Scientist: The target is a Sel1 repeat family protein from Alphaproteobacteria.

Target sequence: MRKTLFALLPCLLLALPSAARADYESAVLSYDKGRYDVALRDFRPLSETGHSGAEFMLGAMYFYGRGVTRNDGLAAIWFFKAANQGHPGAQLAFGSMHIRGIGVRQDLITAYTWLSLTMRSAIPTLVHQATLLRDEAAQLMTPQEIEAARAKAADWSATPAGLTRWRR

Starting minibinder: DEEEERIDERAAEILRDPELRRELIRANRENRGPDFIRRLAEEHGYPGLDEDTIYELRRLLESISFNERYQ

Here is the predicted structure of the unmutated complex.
């Protein structure tokens, strides 16, 4: 137990997950009510501590211009952070942005890679959409490029932490 | 867990309806709220959606509304 003061903290750490989940759910409620200034205020600190659901929502806010001026570059950054933690909605969004060159330079190898990772999700809608988009990208790729993307996906592992809070 | 699977499958069923999916993507881009989403689904033959299914639909729409094919 590398945290002696935190050896007792298994119970406190469980409480922390509950508090972070409540903060996230409250922020989503504000977002769904159109209270984007409140939602932004709540999502930002969660995102900065690595909550992948909040990172995804912050990316969506910048992409759609909700509570902030639209900024595709910032949207891509936040989607990447969530995607890199394994958030499947963010993986789909980030892959899609690379097909179109939105907020990032068009990059079909990167797109194919993230969409392949999205297809590992347990969420059927995301698997279906990722399959369609990956097939679209593949039509513009060489077999060598596809193999490179498949190798990157096979070698990929999530950055740990915020996934345990993601409701899905 | 089995409740999350059920919600995911219900959301997938709704989003497989091409006309409804197209309208849901438009509604999301127009910042329509949960009550609008519920009414739209009801009008297309999907009444009685619970709050958890609406929540999941809205989260999914944030991801899938990027695709030009669905405009």

All structures and binding effects here are computed, and none has been tested experimentally.

The first round makes D52N and F66Y in the binder. D52 has no steady contact, while F66 rests against target F63, F79, A93, S96 and M97. Would these mutations compromise the binder's hold?

Colleague: Yes, the predicted hold is far weaker. N52 still makes no lasting contact, and Y66 trades target S96 for Y64. Its hydroxyl may suit this mostly hydrophobic pocket poorly, though D52N could contribute.

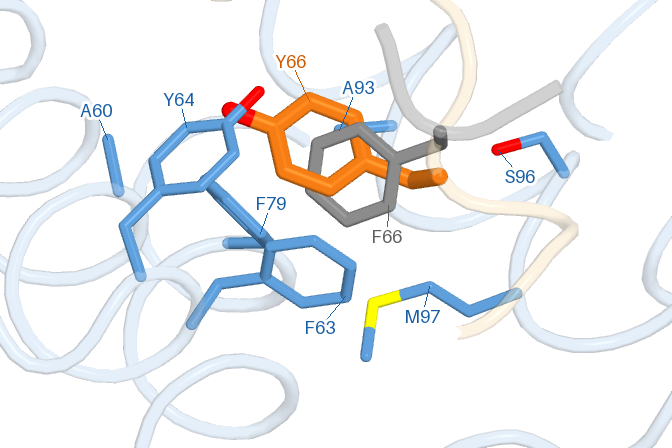
F66Y beside target F63, F79, A93 and M97, with the old side chain gray, the new orange and target residues blue. Throughout, dashed lines are the polar contacts of just the one model drawn; the text follows the consensus of the predictions, so the two can differ.

Scientist: Binder Y55 lies against target V28. What does Y55R, together with F66L in that pocket, do to the strength of the complex?

Colleague: It strengthens it in the model, and this becomes the baseline. R55 only grazes target V28 and D32, while L66 keeps F63, A93 and M97. Leucine may fit more comfortably, or arginine may like the nearby acid; their effects aren't separated.

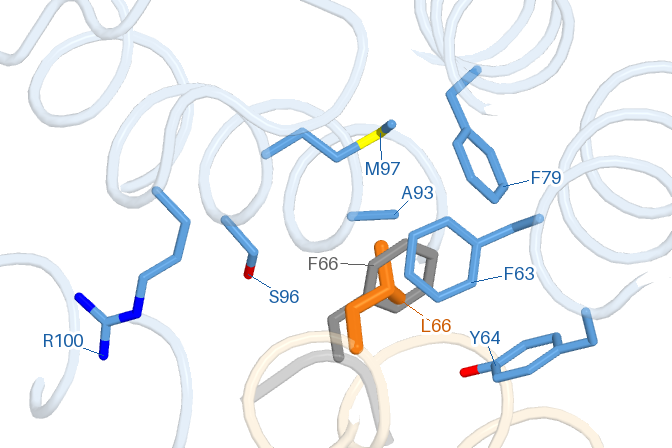
F66L among target F63, F79, A93 and M97.

Scientist: Binder R58 forms a salt bridge with target D32, and L60 nestles against target T125 and L126. Is binding enhanced by R58S with L60G?

Colleague: No, predicted binding is greatly diminished, with no reliable placement on the target. Serine gives up the charge, while glycine removes a hydrophobic side chain and may loosen the helix.

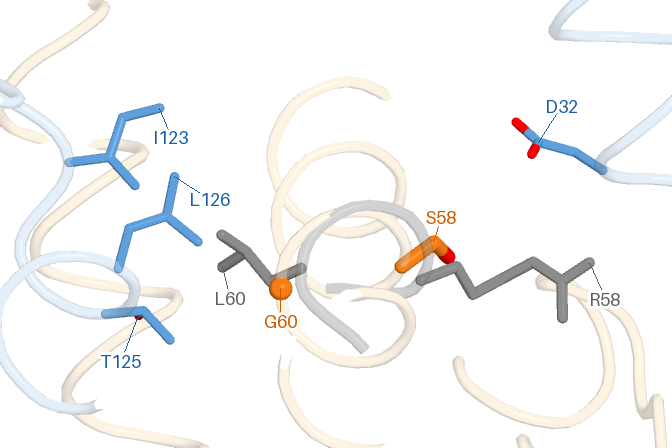
L60G and R58S near target D32, T125 and L126.

Scientist: Binder N31 hydrogen-bonds to target Y36 and R66, and L66 occupies the pocket. Assess whether N31H with L66R damages binding.

Colleague: It does; modelled binding suffers badly, and the arrangement becomes uncertain. Burying arginine among hydrophobic residues is probably costly, and histidine may not reproduce asparagine's bonds.

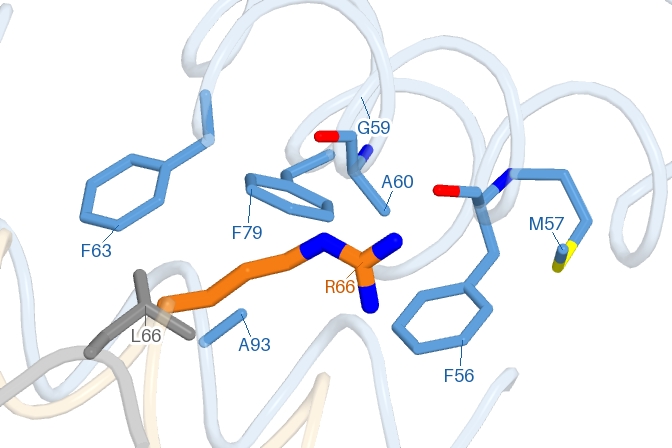
L66R laid onto the earlier design's pose, near target F63, F79 and A93.

Scientist: Binder R55 skims target V28 and D32. E62 hydrogen-bonds to target Y31 and Y64, pairs with R66, and touches F56 and A60. Do you think R55Y with E62R pushes affinity up or down?

Colleague: Far down, by prediction. Y55 only brushes target Y24 and E25. R62 loses the R66 salt bridge and pairs with target D32, which binder R59 lets go. Reversing the charge probably disrupts this polar network.

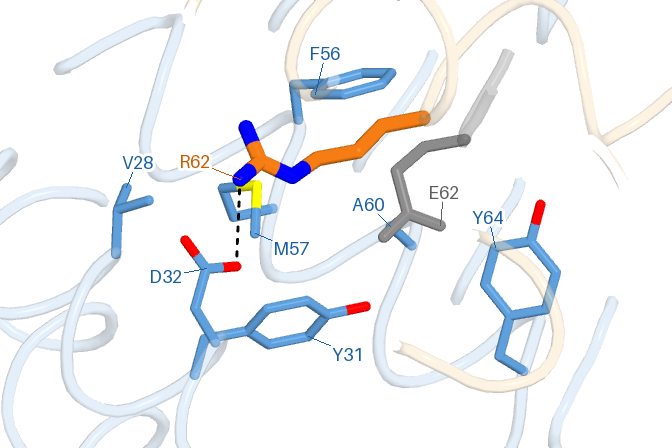
E62R near target Y31, D32, F56 and M57.

Scientist: Binder S63 hydrogen-bonds to the backbone of target G89 and touches L92, while E4 has no steady partner. Would swapping the baseline for E4N with S63N improve our hit?

Colleague: No, it's a large predicted setback. N63 keeps the bond and adds target F56 and L126, and N4 touches target R2. Those gains don't explain the result, though crowding at 63 is possible.

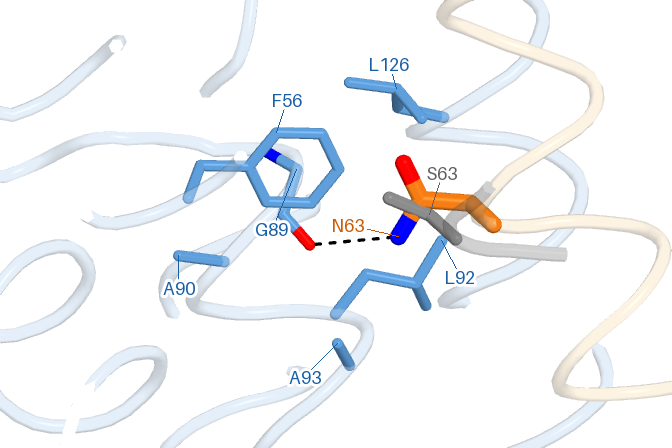
S63N beside target F56, G89, L92 and L126.

Scientist: Next come N31Q and S65D. Binder N31 bonds to target Y36 and R66, and S65 leans on target Y64. Would they compromise the hold?

Colleague: Yes, severely in the model. Q31 still touches target Y36 but loses both hydrogen bonds, and D65 stays against Y64. The longer glutamine may misplace its amide, though the added charge at 65 could also hurt.

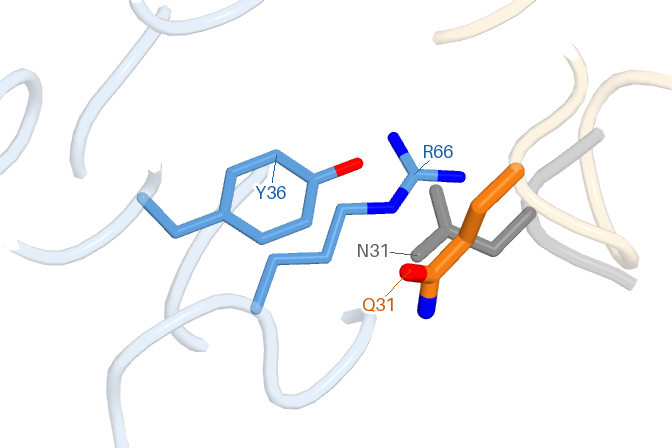
N31Q beside target Y36 and R66.

Scientist: Binder R69 bonds to the backbone of target F63 and pairs with D72, close to the like charge of R70. S63 sits against target G89. What does S63Y with R69V do to the complex?

Colleague: It's predicted to weaken it greatly. Y63 reaches target F56, H87 and L126 but loses the G89 hydrogen bond, and V69 hardly reaches F63 or R100. Binder R59 and L60 also lose contacts, suggesting that the bulky ring displaces the helix.

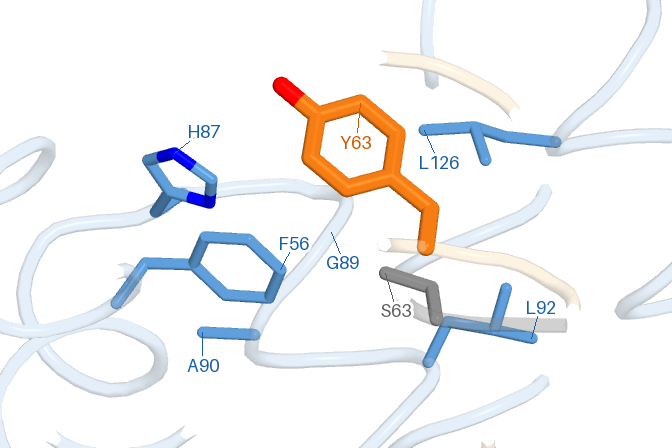
S63Y among target F56, H87, G89 and L126.

Scientist: Binder A12 just grazes target P124 and T125, and S63 has its bond to G89. Is binding enhanced by A12V with S63P?

Colleague: No, computed binding falls sharply, with no dependable pose. Proline lacks serine's hydroxyl and tends to distort helices, so it is the likelier cause, although valine isn't tested alone.

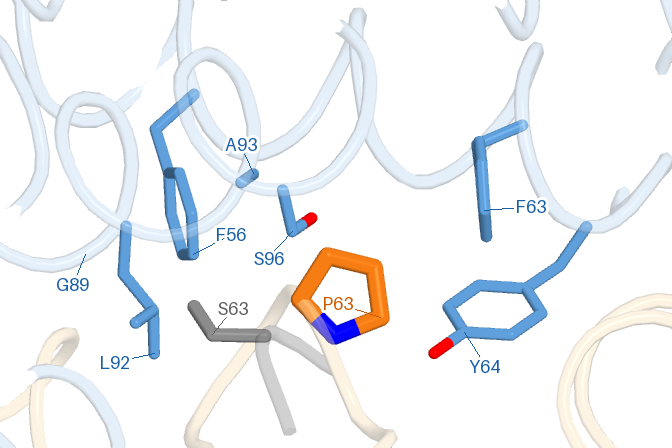
S63P near target F56, G89 and L92.

Scientist: Binder N28 and N31 both hydrogen-bond to target R66, with N31 also bonding to Y36. Assess whether N28W with N31L damages binding.

Colleague: It does, heavily, according to the model, which can't settle the binder in place. These hydrophobic side chains probably leave target R66 and Y36 short of polar partners.

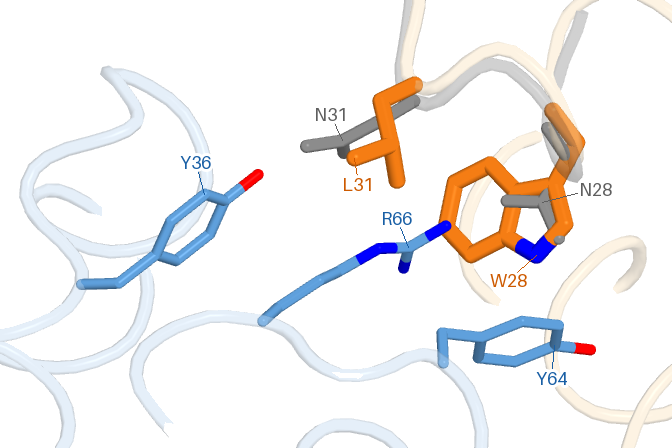
N31L and N28W laid onto the earlier design's pose, near target Y36, Y64 and R66.

Scientist: Binder R59 pairs with target D32 and touches Y31 and M57, while L60 meets target T125 and L126. Which way do R59A and L60F push affinity?

Colleague: Steeply down in the prediction, with no trustworthy bound arrangement. Alanine can't supply the salt bridge, and phenylalanine may be too bulky for leucine's place.

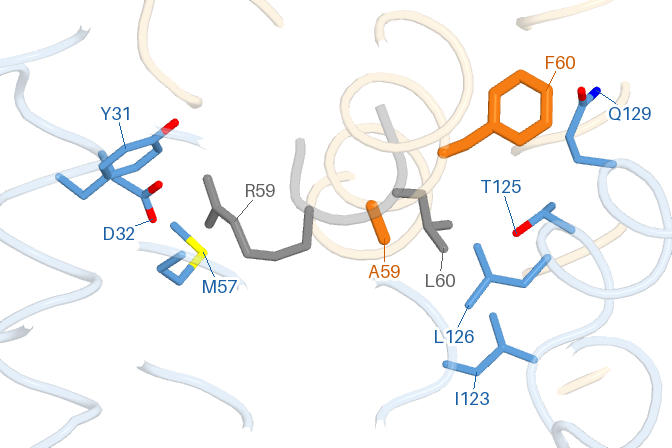
L60F and R59A near target D32, M57, T125 and L126.

Scientist: Binder I64 lightly touches target L92 and Q129, and R69 engages target F63 and D72. Would I64R with R69P improve on the baseline?

Colleague: No, it's a major modelled setback, and the pose is unresolved. Proline removes arginine's polar interactions and constrains the loop, while a charge at 64 may also be unwelcome.

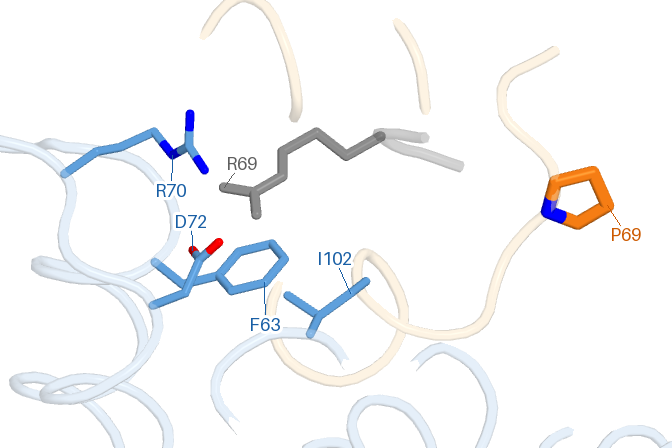
R69P laid onto the earlier design's pose, near target F63, R70 and D72.

Scientist: Binder N67 rests on target L133, and Y70 on target F63 and I102. Would N67S with Y70A compromise the hold?

Colleague: Unlikely; the hold is predicted to tighten, making this the baseline. S67 hydrogen-bonds to target Q129, as binder E68 now does, and I64 gains target T125. A70 only skims target R100. Smaller side chains may let the helix end settle better, though neither mutation can take sole credit.

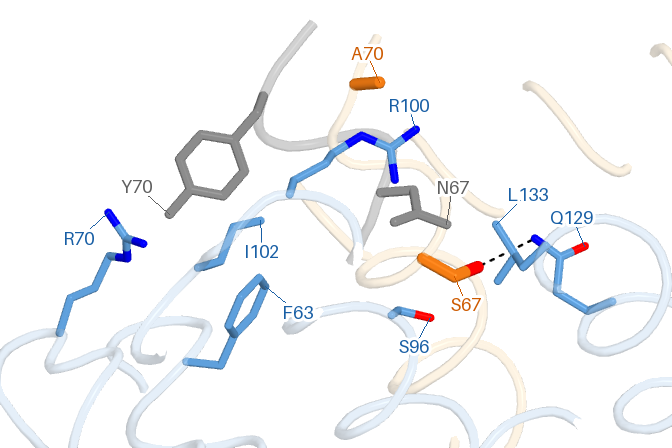
N67S and Y70A near target F63, R100, I102, Q129 and L133.

Scientist: Binder I64 now lies against target T125 and Q129, and E68 bonds to Q129. What does I64H with E68Y do to the complex?

Colleague: It weakens it greatly in the model, leaving no convincing pose. Two rings may crowd this patch and disturb the bonding to target Q129.

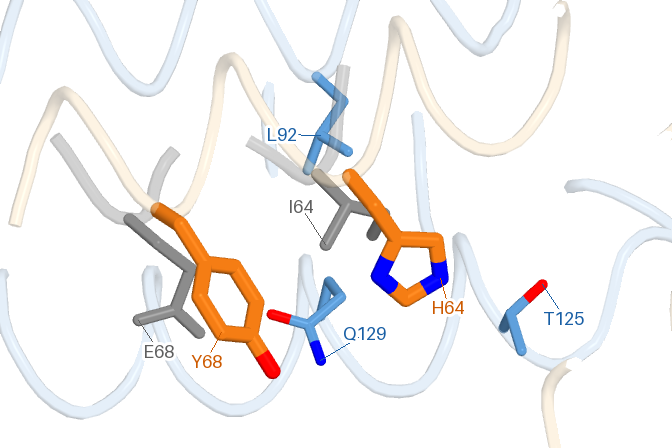
I64H and E68Y near target L92, T125 and Q129.

Scientist: Binder N28 bonds through its backbone to target R66, and E62 links target Y31, Y64 and R66. Is binding enhanced by N28F with E62L?

Colleague: No, predicted binding is much diminished. F28 scarcely meets target R66, and binder N31 loses its bond there. L62 lies against target F56, M57, A60 and Y64, but hydrophobic contact apparently can't replace the lost polar interactions.

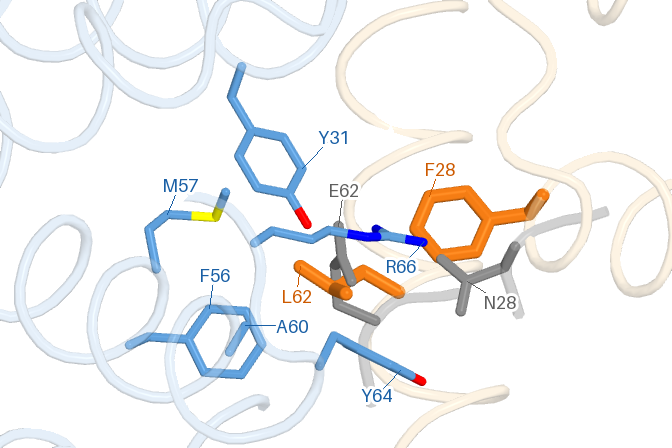
E62L and N28F near target Y31, F56, Y64 and R66.

Scientist: Binder L66 now contacts target F63, F79, A93 and M97 and has a backbone bond to Y64, while A70 grazes R100. Assess whether restoring the starting residues, with L66F and A70Y, damages binding.

Colleague: It does; expected binding suffers greatly. F66 touches the same pocket residues without that backbone bond, and Y70 regains target I102. This agrees with the earlier rounds favoring smaller residues here, without showing which position matters more.

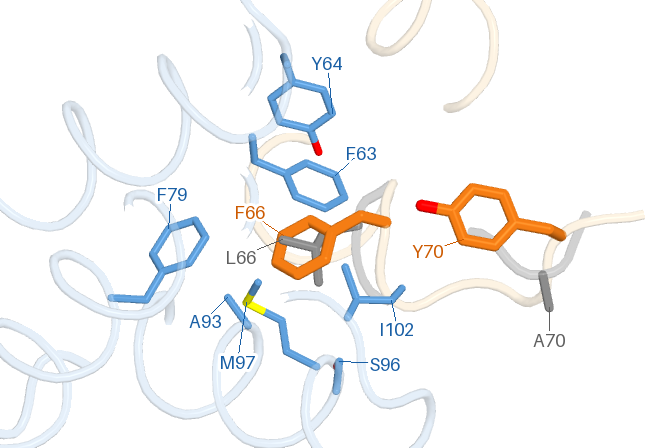
L66F and A70Y near target F63, F79, M97 and I102.

Scientist: Binder D8 touches target I123, and S65 touches target Y64. What's your view of affinity with D8E and S65G?

Colleague: Predicted affinity goes down, though less drastically. E8 only brushes target A122, I123 and P124, and G65 nearly loses Y64. The bonds from binder L66 to target Y64 and from E68 to Q129 also go, perhaps because glycine loosens the helix.

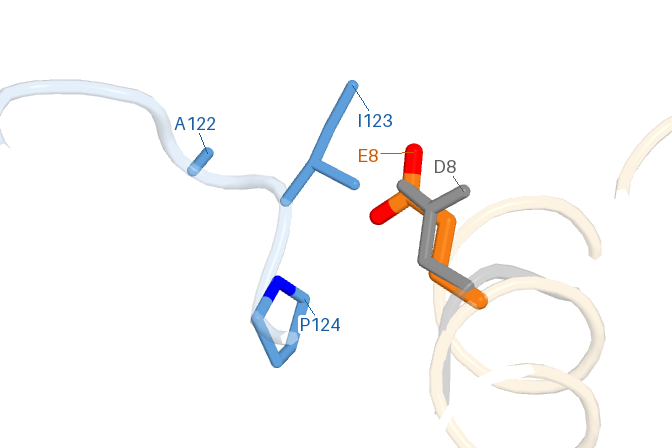
D8E beside target A122, I123 and P124.

Scientist: Binder E62 ties together target Y31, Y64 and R66, and L66 fills the pocket. Would E62A with L66M improve our hit?

Colleague: No, it's a large setback in the prediction. M66 keeps the pocket residues. A62 retains target F56 and the backbone bond to Y64 but loses Y31 and R66. As with the other replacements at 62, the missing carboxylate is a plausible cause.

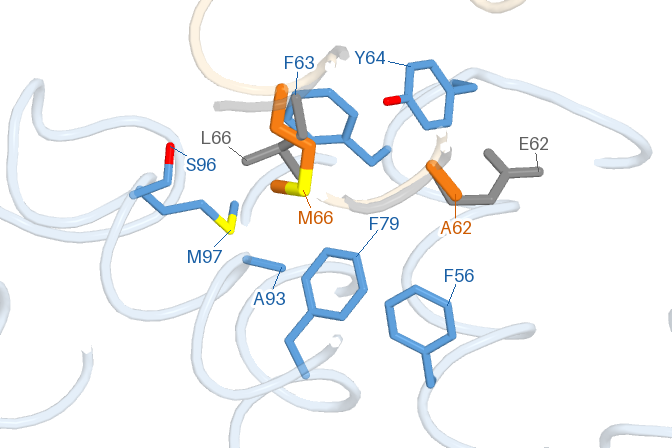
L66M and E62A near target F56, F63, Y64, F79 and M97.

Scientist: Which design comes out best overall?

Colleague: The baseline carrying Y55R, F66L, N67S and Y70A. Its predicted binding is far better than the start's, and its interface is modelled with confidence.

Final sequence: DEEEERIDERAAEILRDPELRRELIRANRENRGPDFIRRLAEEHGYPGLDEDTIRELRRLLESISLSERAQ

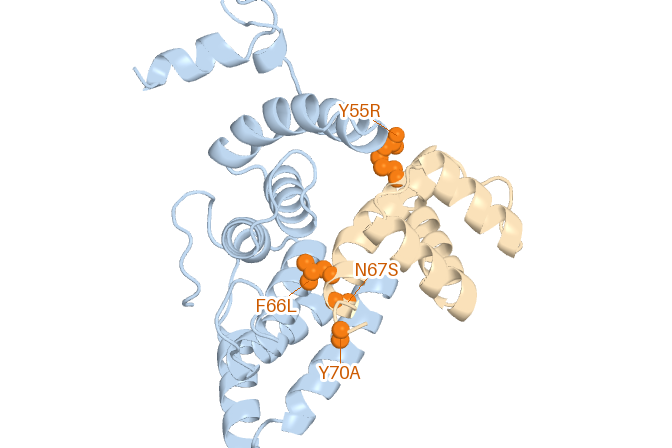
The final complex, with the target pale blue, the binder pale orange and side chains that differ from the start as orange spheres.

Scientist: What does this target want from a binder?

Colleague: Mutations came in pairs, so individual preferences are inferred, but the binder's fourth helix carries most of the interface. The predictions favor leucine at 66 in the pocket of target F63, F79, A93 and M97, with aliphatic L60 and I64 against target T125. They favor glutamate at 62 for target Y31 and R66, and arginines at 58 and 59 for target D32. Small serines suit 63, against target G89, and 65, against Y64, while S67 and E68 bond to target Q129. Outside that helix, binder N28 and N31 hold target R66, R69 rests on F63, and alanine suits 70.

The predictions disfavor charged or aromatic residues at 66, bulk at 63, losing the acid at 62, replacing those asparagines, and glycine or proline in the binding helix. Extra contacts alone don't ensure better predicted binding, especially when they cost a well-placed hydrogen bond or salt bridge.